# Side-chain replacements in an antibody against a YdcH family protein

The binder, an antibody Fv, covers a largely helical surface of a YdcH family protein from Halopseudomonas. This surface is rich in glutamate, with arginines, hydrophobic side chains and a short loop among the acidic groups. All structures and binding effects described here are computed, not measured.

Target sequence: MSAPHDICQDLNMTGEEMHERRKNDSELDELMTEYGDLDRRIVDAEKPTSAFISDEEMTAMKSQRLELKDRIMQRVESSQAGG

Starting design: VH: QVQLVQSGAEVKKPGSSVKVSCKASGGTFGRYALGWVRQAPGQGLEWVGSVKRLLRITNYARKFQGRVTITADKSSNIAYMELTSLRFEDTAVYYCARTPYKYKSVDGESTYKVTDVWGQGTTVTVSS VL: QSALTQPPSASGSPGQSVTISCTGTYNDNGGFNSLSWYQQHAGKVPKLMIFEVSRRPSGVPDRFSGSKSGNTASLTVSGLQAEDEADYYCSSNNYVILRWVFGGGTKLTVL

Predicted starting complex, target first:
Amino acid sequence: MSAPHDICQDLNMTGEEMHERRKNDSELDELMTEYGDLDRRIVDAEKPTSAFISDEEMTAMKSQRLELKDRIMQRVESSQAGG
Amino acid sequence: QVQLVQSGAEVKKPGSSVKVSCKASGGTFGRYALGWVRQAPGQGLEWVGSVKRLLRITNYARKFQGRVTITADKSSNIAYMELTSLRFEDTAVYYCARTPYKYKSVDGESTYKVTDVWGQGTTVTVSS
Amino acid sequence: QSALTQPPSASGSPGQSVTISCTGTYNDNGGFNSLSWYQQHAGKVPKLMIFEVSRRPSGVPDRFSGSKSGNTASLTVSGLQAEDEADYYCSSNNYVILRWVFGGGTKLTVL
């Protein structure tokens, strides 16, 4: 069962730190926006009252959420390393 | 205002390959999928394949599976469609397009992103 | 996703209403498919007229309307005008799996 993911917790960042990073990195901002929307769709799809979602669609969404998280982590790490 | 600008017309021999570019001008591809659609002379619109740049995912129409590769360059807002083993039937105008897009916002309100942006088309002619 | 079938032609006189059908097997249980209609004048790029079955983008006249019943979508052009003469395509696009299907197109003639 999926619960909403707080990706900032997973990255050991505050929401304020992420907000500042997104202001200065449009690619990160797009990634974070897509991640949030996709995560919400997955959470909504697992509610008892949701419309039926095909197995193909659900599998695709969960795979895409994992890819987005990996992309976000890579983006954050590369920006921290570039001193 | 985003525009999609495609590479120029191509004349190719059967059996060769063509690579058409599509550049976002005045913005980015953003979160949209970019679709490639062709139209042979006097014929209808036919989907070739799509890419979602942000996720690096692609899907191709079954007809083109194995002959088409669609890529997107993350640093330059350019996407490419390459079609190999060209046949006379591949003569067409090839369009890139950002498709209509729907998402829910994080506050639960449905938000529709309606964007209808097509490139100008690239004519590919396959002749001997 | 199944093929989308349109009549190859339709016609009407100025001021009349014309309806173009689009039939295919599709089921939007998850809300991930966008059913759209595109207009294409000869030599021009396609233009989005209707998305999400019945919604109009800004700048599209309200005499263009869309609906769906069962597996058949319909584009209705009311108050037909000469500039409505064009090819019309229905289209279904799945946002998640990136499958995009077009109907065969309908040539609308204004008499």

HC and LC mark the binder's heavy and light chains, and numbering is sequential along each chain. Every trial modifies the current lead, the best design so far, and is compared with it.

## Trial 1: LC G31->V/F32->Y

The predicted affinity of the LC G31->V/F32->Y variant for the target is maintained. Both positions lie in CDR-L1. LC G31 only grazes target R41, whereas valine rests against target I53 and makes a backbone hydrogen bond with E57. The tyrosine keeps the phenylalanine's contacts with target R41, I53, E57 and M61 and also makes a backbone hydrogen bond with E57. HC Y103 gains contact with target R41. These additions bring no clear advantage, and the starting design remains the current lead.

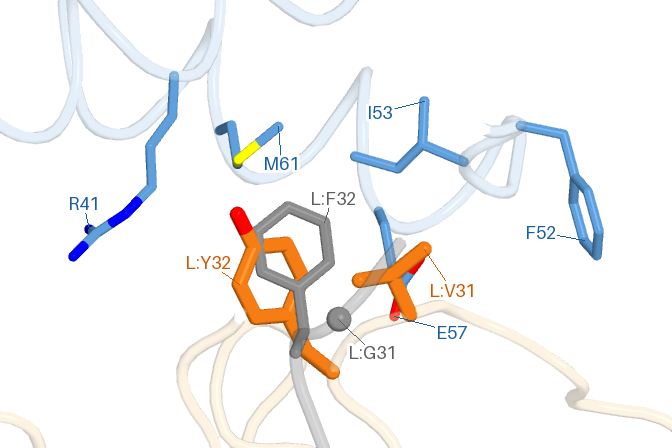
LC G31->V/F32->Y near target R41, I53, E57 and M61, with old side chains in gray, new ones in orange and target residues in blue. In every panel, a dashed line is a polar contact in that particular model; the description keeps to bonds found in a majority of the models.

## Trial 2: LC F32->Y

Variant LC F32->Y is predicted to be affinity-preserving. Without the neighboring valine, tyrosine holds on to hydrophobic target I53 and M61 but loses R41 and E57. In CDR-H3, HC K104 and S105 form backbone hydrogen bonds with target R40, and HC K104 makes a salt bridge with target D44. Gains and losses may cancel, and the replacement is not kept.

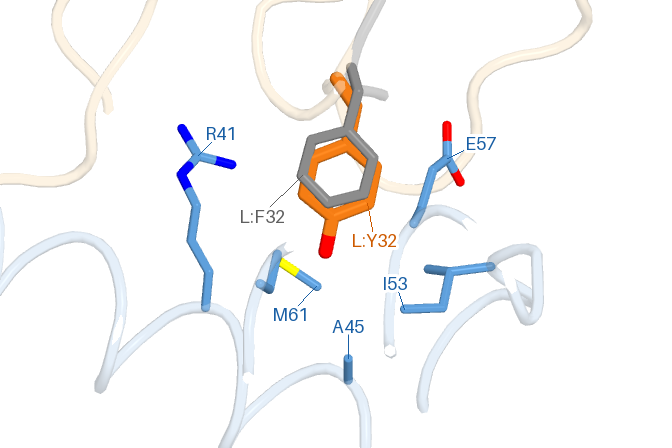
LC F32->Y with target R41, A45, I53, E57 and M61.

## Trial 3: HC T28->A/Y103->L

The modeled complex suggests that HC T28->A/Y103->L does not appreciably change binding to the target. Alanine in CDR-H1 lacks the hydroxyl that hydrogen-bonds to target E30, and that contact disappears. Leucine in CDR-H3 lies against target D37, as the tyrosine does. Neither the threonine's bond nor the aromatic ring appears essential. The current lead is unchanged.

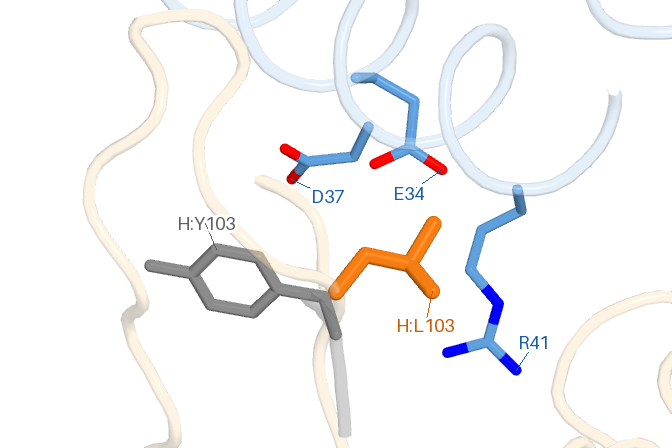
HC Y103->L with target E34, D37 and R41.

## Trial 4: HC G30->K/LC I97->D

If you make HC G30->K/LC I97->D in this binder, predicted binding goes down sharply. Beforehand, HC G30 in CDR-H1 skims target E30, and LC I97 in CDR-L3 sits against target E56. The variant cannot be placed reliably on the target, so its contacts are unknown. Aspartate could repel target E56, or lysine could disturb a loop shape that needs glycine. The trial cannot separate these possibilities, and both replacements are dropped.

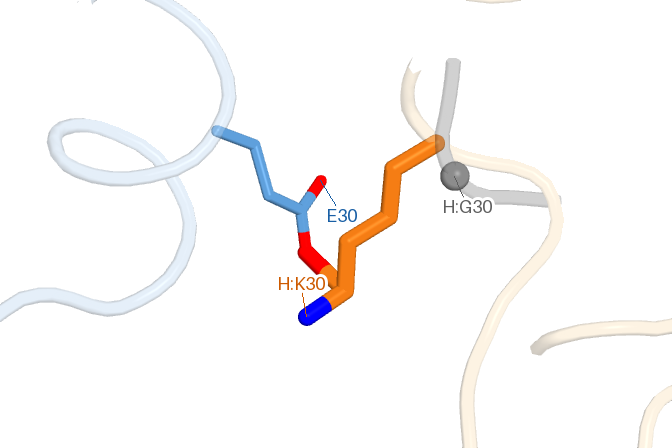
HC G30->K beside target E30.

## Trial 5: LC I97->T

Following LC I97->T, the modeled complex is about equally stable. Threonine is smaller and more polar than isoleucine and gives up the contact with target E56. HC I57 also loses its contact with target Q64. The isoleucine at LC 97 apparently contributes little in this design, but threonine offers no gain and is not adopted.

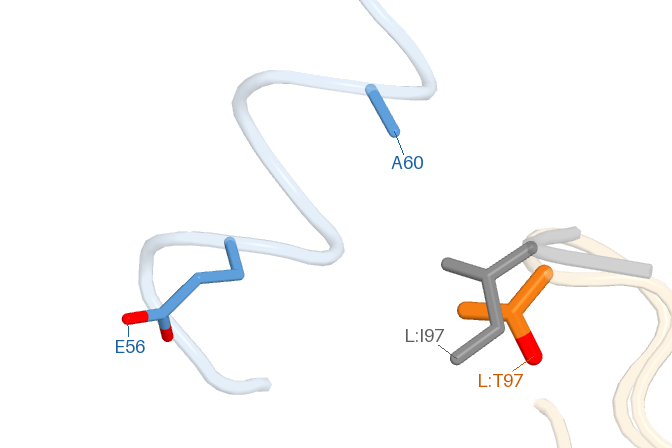
LC I97->T with target E56 and A60.

## Trial 6: HC L54->I

The HC L54->I variant's computed affinity is maintained. This CDR-H2 leucine nestles against target E30, L31 and E34 and makes a backbone hydrogen bond with R71. Isoleucine reproduces all of these contacts. With the same volume and hydrophobic character, it plausibly fills the space equally well. The current lead keeps leucine.

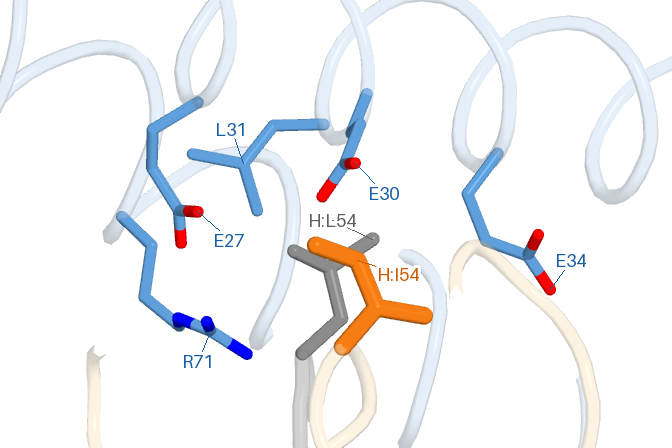
HC L54->I among target E27, E30, L31, E34 and R71.

## Trial 7: HC L54->Y

Variant HC L54->Y is predicted to be strongly affinity-lowering. Leucine's close fit against target E30, L31 and E34 gives way to a complex with no dependable binding geometry. Since isoleucine is tolerated, a reasonable inference is that this site accepts a compact aliphatic group but lacks room for a long, rigid phenol. Tyrosine is discarded.

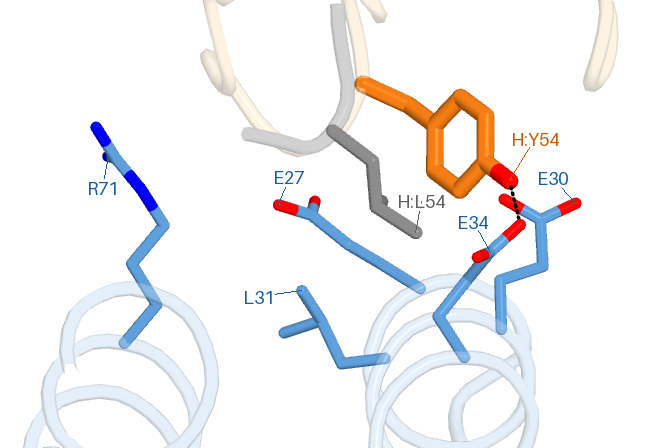
HC L54->Y among target E27, E30, L31, E34 and R71.

## Trial 8: HC L55->W/R56->F

The modeled complex suggests that HC L55->W/R56->F loosens binding relative to the current lead. In CDR-H2, HC L55 contacts target Q64 and L68, while HC R56 lies against target R71 despite their shared positive charge. Phenylalanine would remove that repulsion, yet the variant's position on the target is too uncertain to interpret. Adjacent bulky rings may crowd the site, although neither can be blamed individually. The pair is not carried forward.

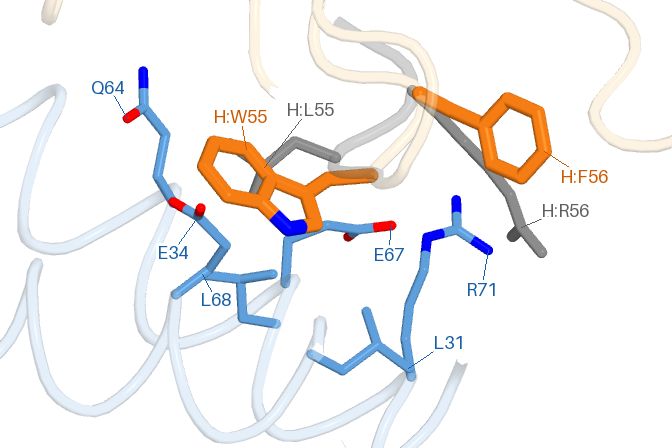
HC L55->W/R56->F with target L31, E34, Q64, E67, L68 and R71.

## Trial 9: HC Y101->H

If you make HC Y101->H, predicted binding stays put. The CDR-H3 tyrosine hydrogen-bonds to target E34, while the shorter histidine makes no lasting contact. The bond may be dispensable because target E34 has other partners in the current lead, including HC R31 and K52. Tyrosine stays.

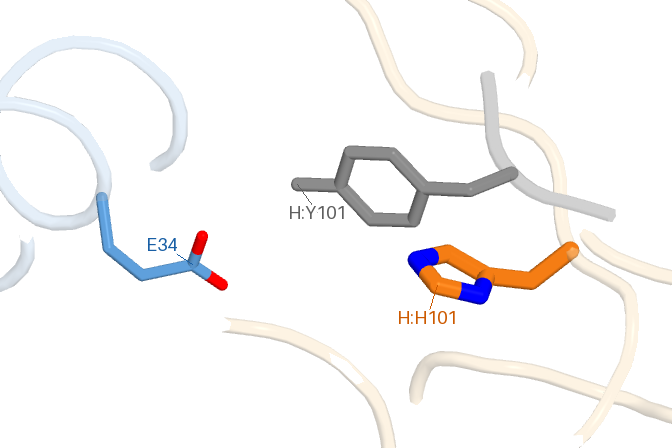
HC Y101->H near target E34.

## Trial 10: LC I97->L

Following LC I97->L, the modeled complex is more stable. Isoleucine contacts target E56, whereas leucine lies against both E56 and E57. Leucine branches one carbon farther from the backbone, which may let it cover the nonpolar stems of these glutamates more fully. A charged surface can thus offer useful hydrophobic contact. This variant becomes the current lead.

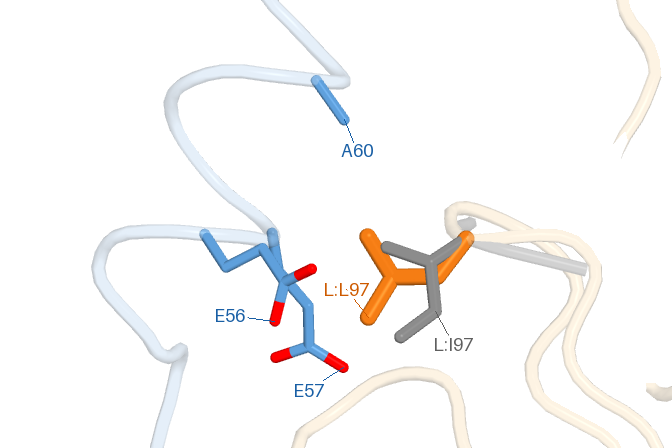
LC I97->L with target E56, E57 and A60.

## Trial 11: HC Y103->S/V106->L

The predicted affinity of the HC Y103->S/V106->L variant is maintained. In the current lead's CDR-H3, HC Y103 hydrogen-bonds to target E34 and rests on D37, while HC V106 contacts target R40 and D44. Serine only brushes target D37 and R41, and leucine only brushes R40. New backbone hydrogen bonds, from HC K102 to target R41 and HC K104 to target R40, may compensate. Neither replacement is kept.

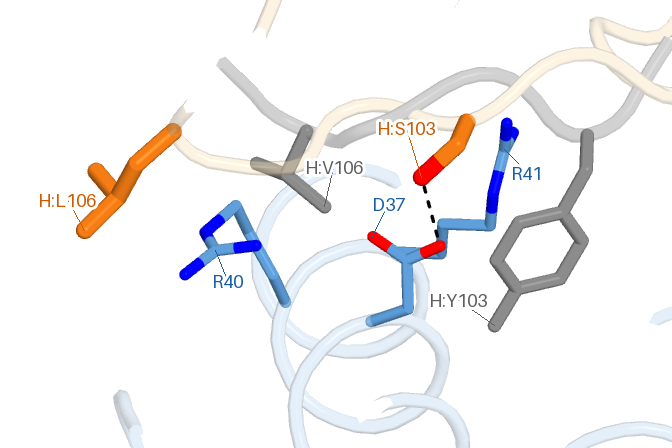
HC Y103->S/V106->L with target D37, R40 and R41, the old binder overlaid on the new pose.

## Trial 12: HC Y103->F

Variant HC Y103->F is computed to be affinity-preserving. Removing the hydroxyl eliminates the hydrogen bond to target E34, and the ring leaves D37, making only slight contact with R41. Together with the leucine and serine variants, this suggests that HC 103 is a permissive position. The current lead stands.

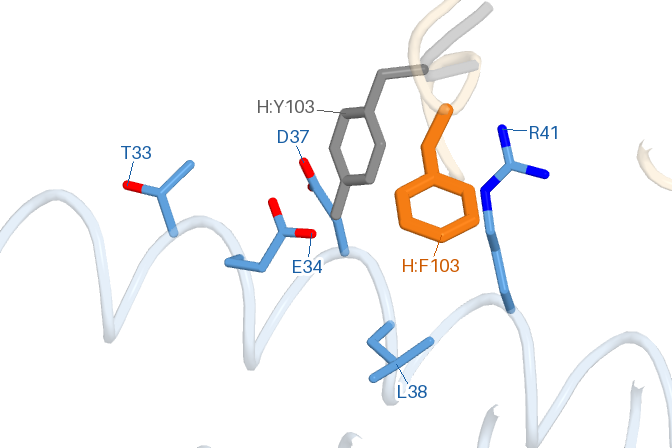
HC Y103->F with target T33, E34, D37, L38 and R41.

## Trial 13: HC T28->K

The modeled complex suggests that HC T28->K leaves binding essentially unchanged. The CDR-H1 threonine now has only marginal contact with target E30. Lysine could in principle pair with that glutamate, but it finds no steady partner. A flexible charge at the rim may simply remain in solvent. The replacement is not retained.

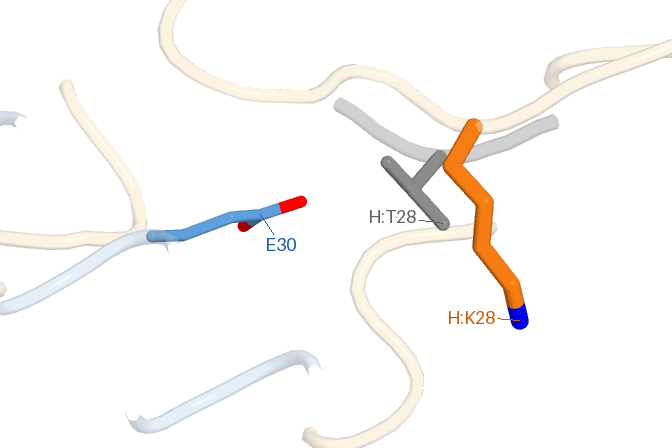
HC T28->K near target E30.

## Trial 14: HC R53->N

If you make HC R53->N, expected binding stays about where it is. The CDR-H2 arginine forms salt bridges with target E27 and E30, and asparagine loses them, merely grazing target R71. Exposed salt bridges can be worth little because water competes for both charges, which may explain the tolerance. Arginine remains in the current lead.

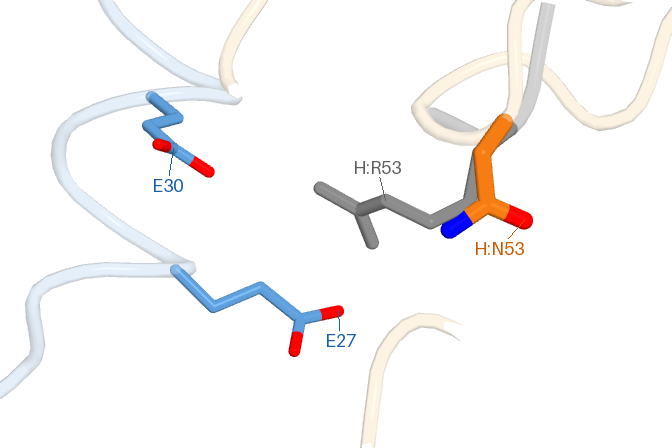
HC R53->N with target E27 and E30.

## Trial 15: HC S105->K

Following HC S105->K, the predicted complex is about as stable as before. This CDR-H3 serine has only glancing contact with target R41, and lysine has no persistent contact at all. The new charge probably stays clear of the target, where it has little influence. The current lead does not change.

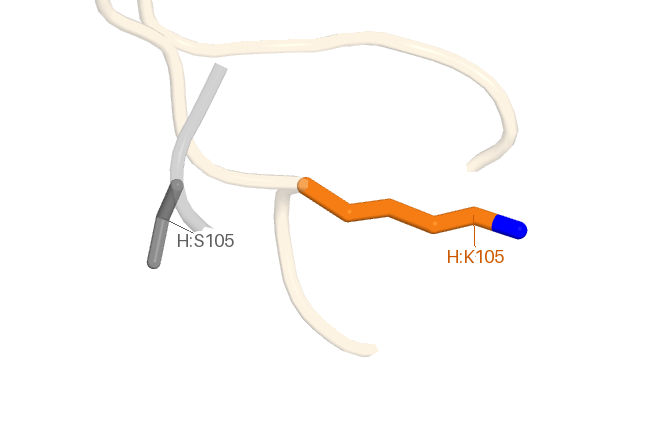
HC S105->K with the old binder overlaid on the new pose and no target residue close enough to draw.

## Trial 16: HC L55->Y/LC N94->S

The HC L55->Y/LC N94->S variant's predicted affinity increases. Tyrosine retains leucine's contacts with target Q64 and L68, extends to L38 and E34, and hydrogen-bonds to E34. Its ring and hydroxyl seem suited to a site that mixes hydrophobic surface with a carboxylate. In CDR-L3, serine gives up the asparagine's hydrogen bond to target E57.

The surroundings also shift. LC N29 now hydrogen-bonds to target E57 and contacts I53, and HC R53 gains a backbone hydrogen bond with target R71. HC K52 loses its salt bridge to target E34, and LC F32 loses contact with target E57. The tyrosine is a tempting explanation, but neither replacement is tested alone. Both enter the current lead.

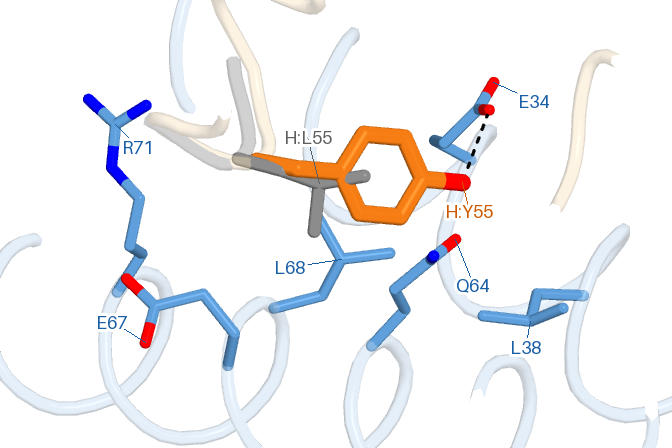
HC L55->Y with target E34, L38, Q64, E67, L68 and R71.

## Trial 17: LC L97->I

Variant LC L97->I is predicted to be strongly affinity-lowering. Restoring the original isoleucine removes this position's contacts with target E56 and E57. CDR-L1 suffers too: LC N29 leaves target I53, LC G30 loses a backbone hydrogen bond with target R41, and LC F32 leaves target M61. HC R31 gains contact with target E30, evidently not enough to compensate. Leucine may help seat the light chain as a whole, and it stays in the current lead.

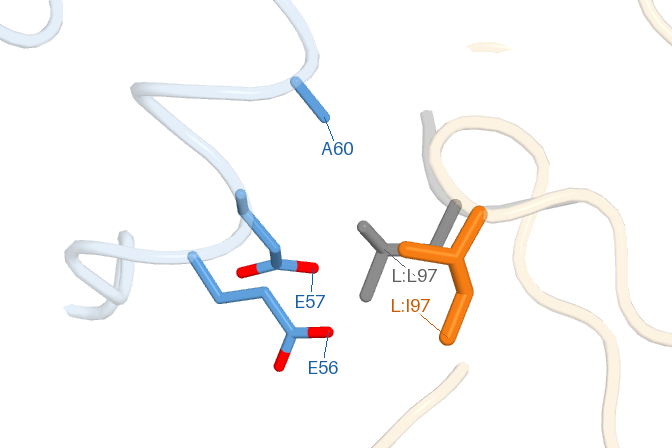
LC L97->I with target E56, E57 and A60.

## Trial 18: LC F32->I

The modeled complex suggests that LC F32->I does not noticeably alter binding. The CDR-L1 phenylalanine lies against target R41, I53 and M61, whereas isoleucine only skims E57. HC K102 gains a backbone hydrogen bond with target R41, but the contacts do not fully explain why losing the ring costs so little. The replacement is not kept.

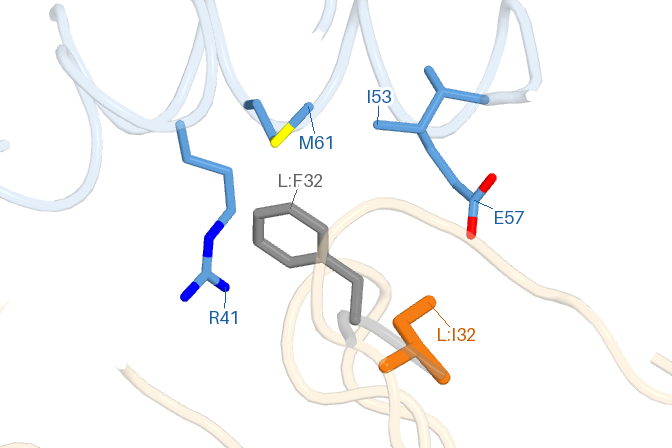
LC F32->I with target R41, I53, E57 and M61.

## The final design

The best design is the lead from trial 16, which carries HC L55->Y/LC N94->S/LC I97->L. It is predicted to bind far better than the starting design, with moderate confidence in the modeled interface.

Final design: VH: QVQLVQSGAEVKKPGSSVKVSCKASGGTFGRYALGWVRQAPGQGLEWVGSVKRLYRITNYARKFQGRVTITADKSSNIAYMELTSLRFEDTAVYYCARTPYKYKSVDGESTYKVTDVWGQGTTVTVSS VL: QSALTQPPSASGSPGQSVTISCTGTYNDNGGFNSLSWYQQHAGKVPKLMIFEVSRRPSGVPDRFSGSKSGNTASLTVSGLQAEDEADYYCSSNSYVLLRWVFGGGTKLTVL

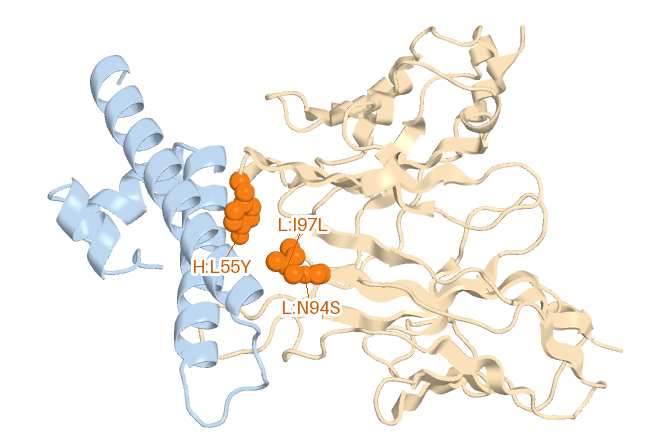
The final complex, with the target in pale blue, the binder in pale orange and side chains that differ from the start as orange spheres.

## What this target wants from a binder

The predictions favor well-fitted side chains in CDR-H2 and CDR-L3. The clearest preference is leucine at LC 97, against target E56 and E57. At HC 54, they favor leucine or isoleucine against target E30, L31 and E34. Tyrosine at HC 55, reaching target E34, L38, Q64 and L68, is favored in combination with serine at LC 94.

Around these positions, the final model pairs HC R31 with target E34 and D37, HC R56 with target E67, and LC R99 with target E56, while LC V96 covers target E57 and M61. No trial isolates their contributions. HC 28, 53, 101, 103 and 105 and LC 32 tolerate the alternatives tried, and lysine at HC 28 or 105 brings no predicted gain.

The predictions argue against tyrosine at HC 54, a return to isoleucine at LC 97, and the combinations HC L55->W/R56->F and HC G30->K/LC I97->D. Acidic as this surface is, the modeled gains point more toward shape and fit than toward added positive charge.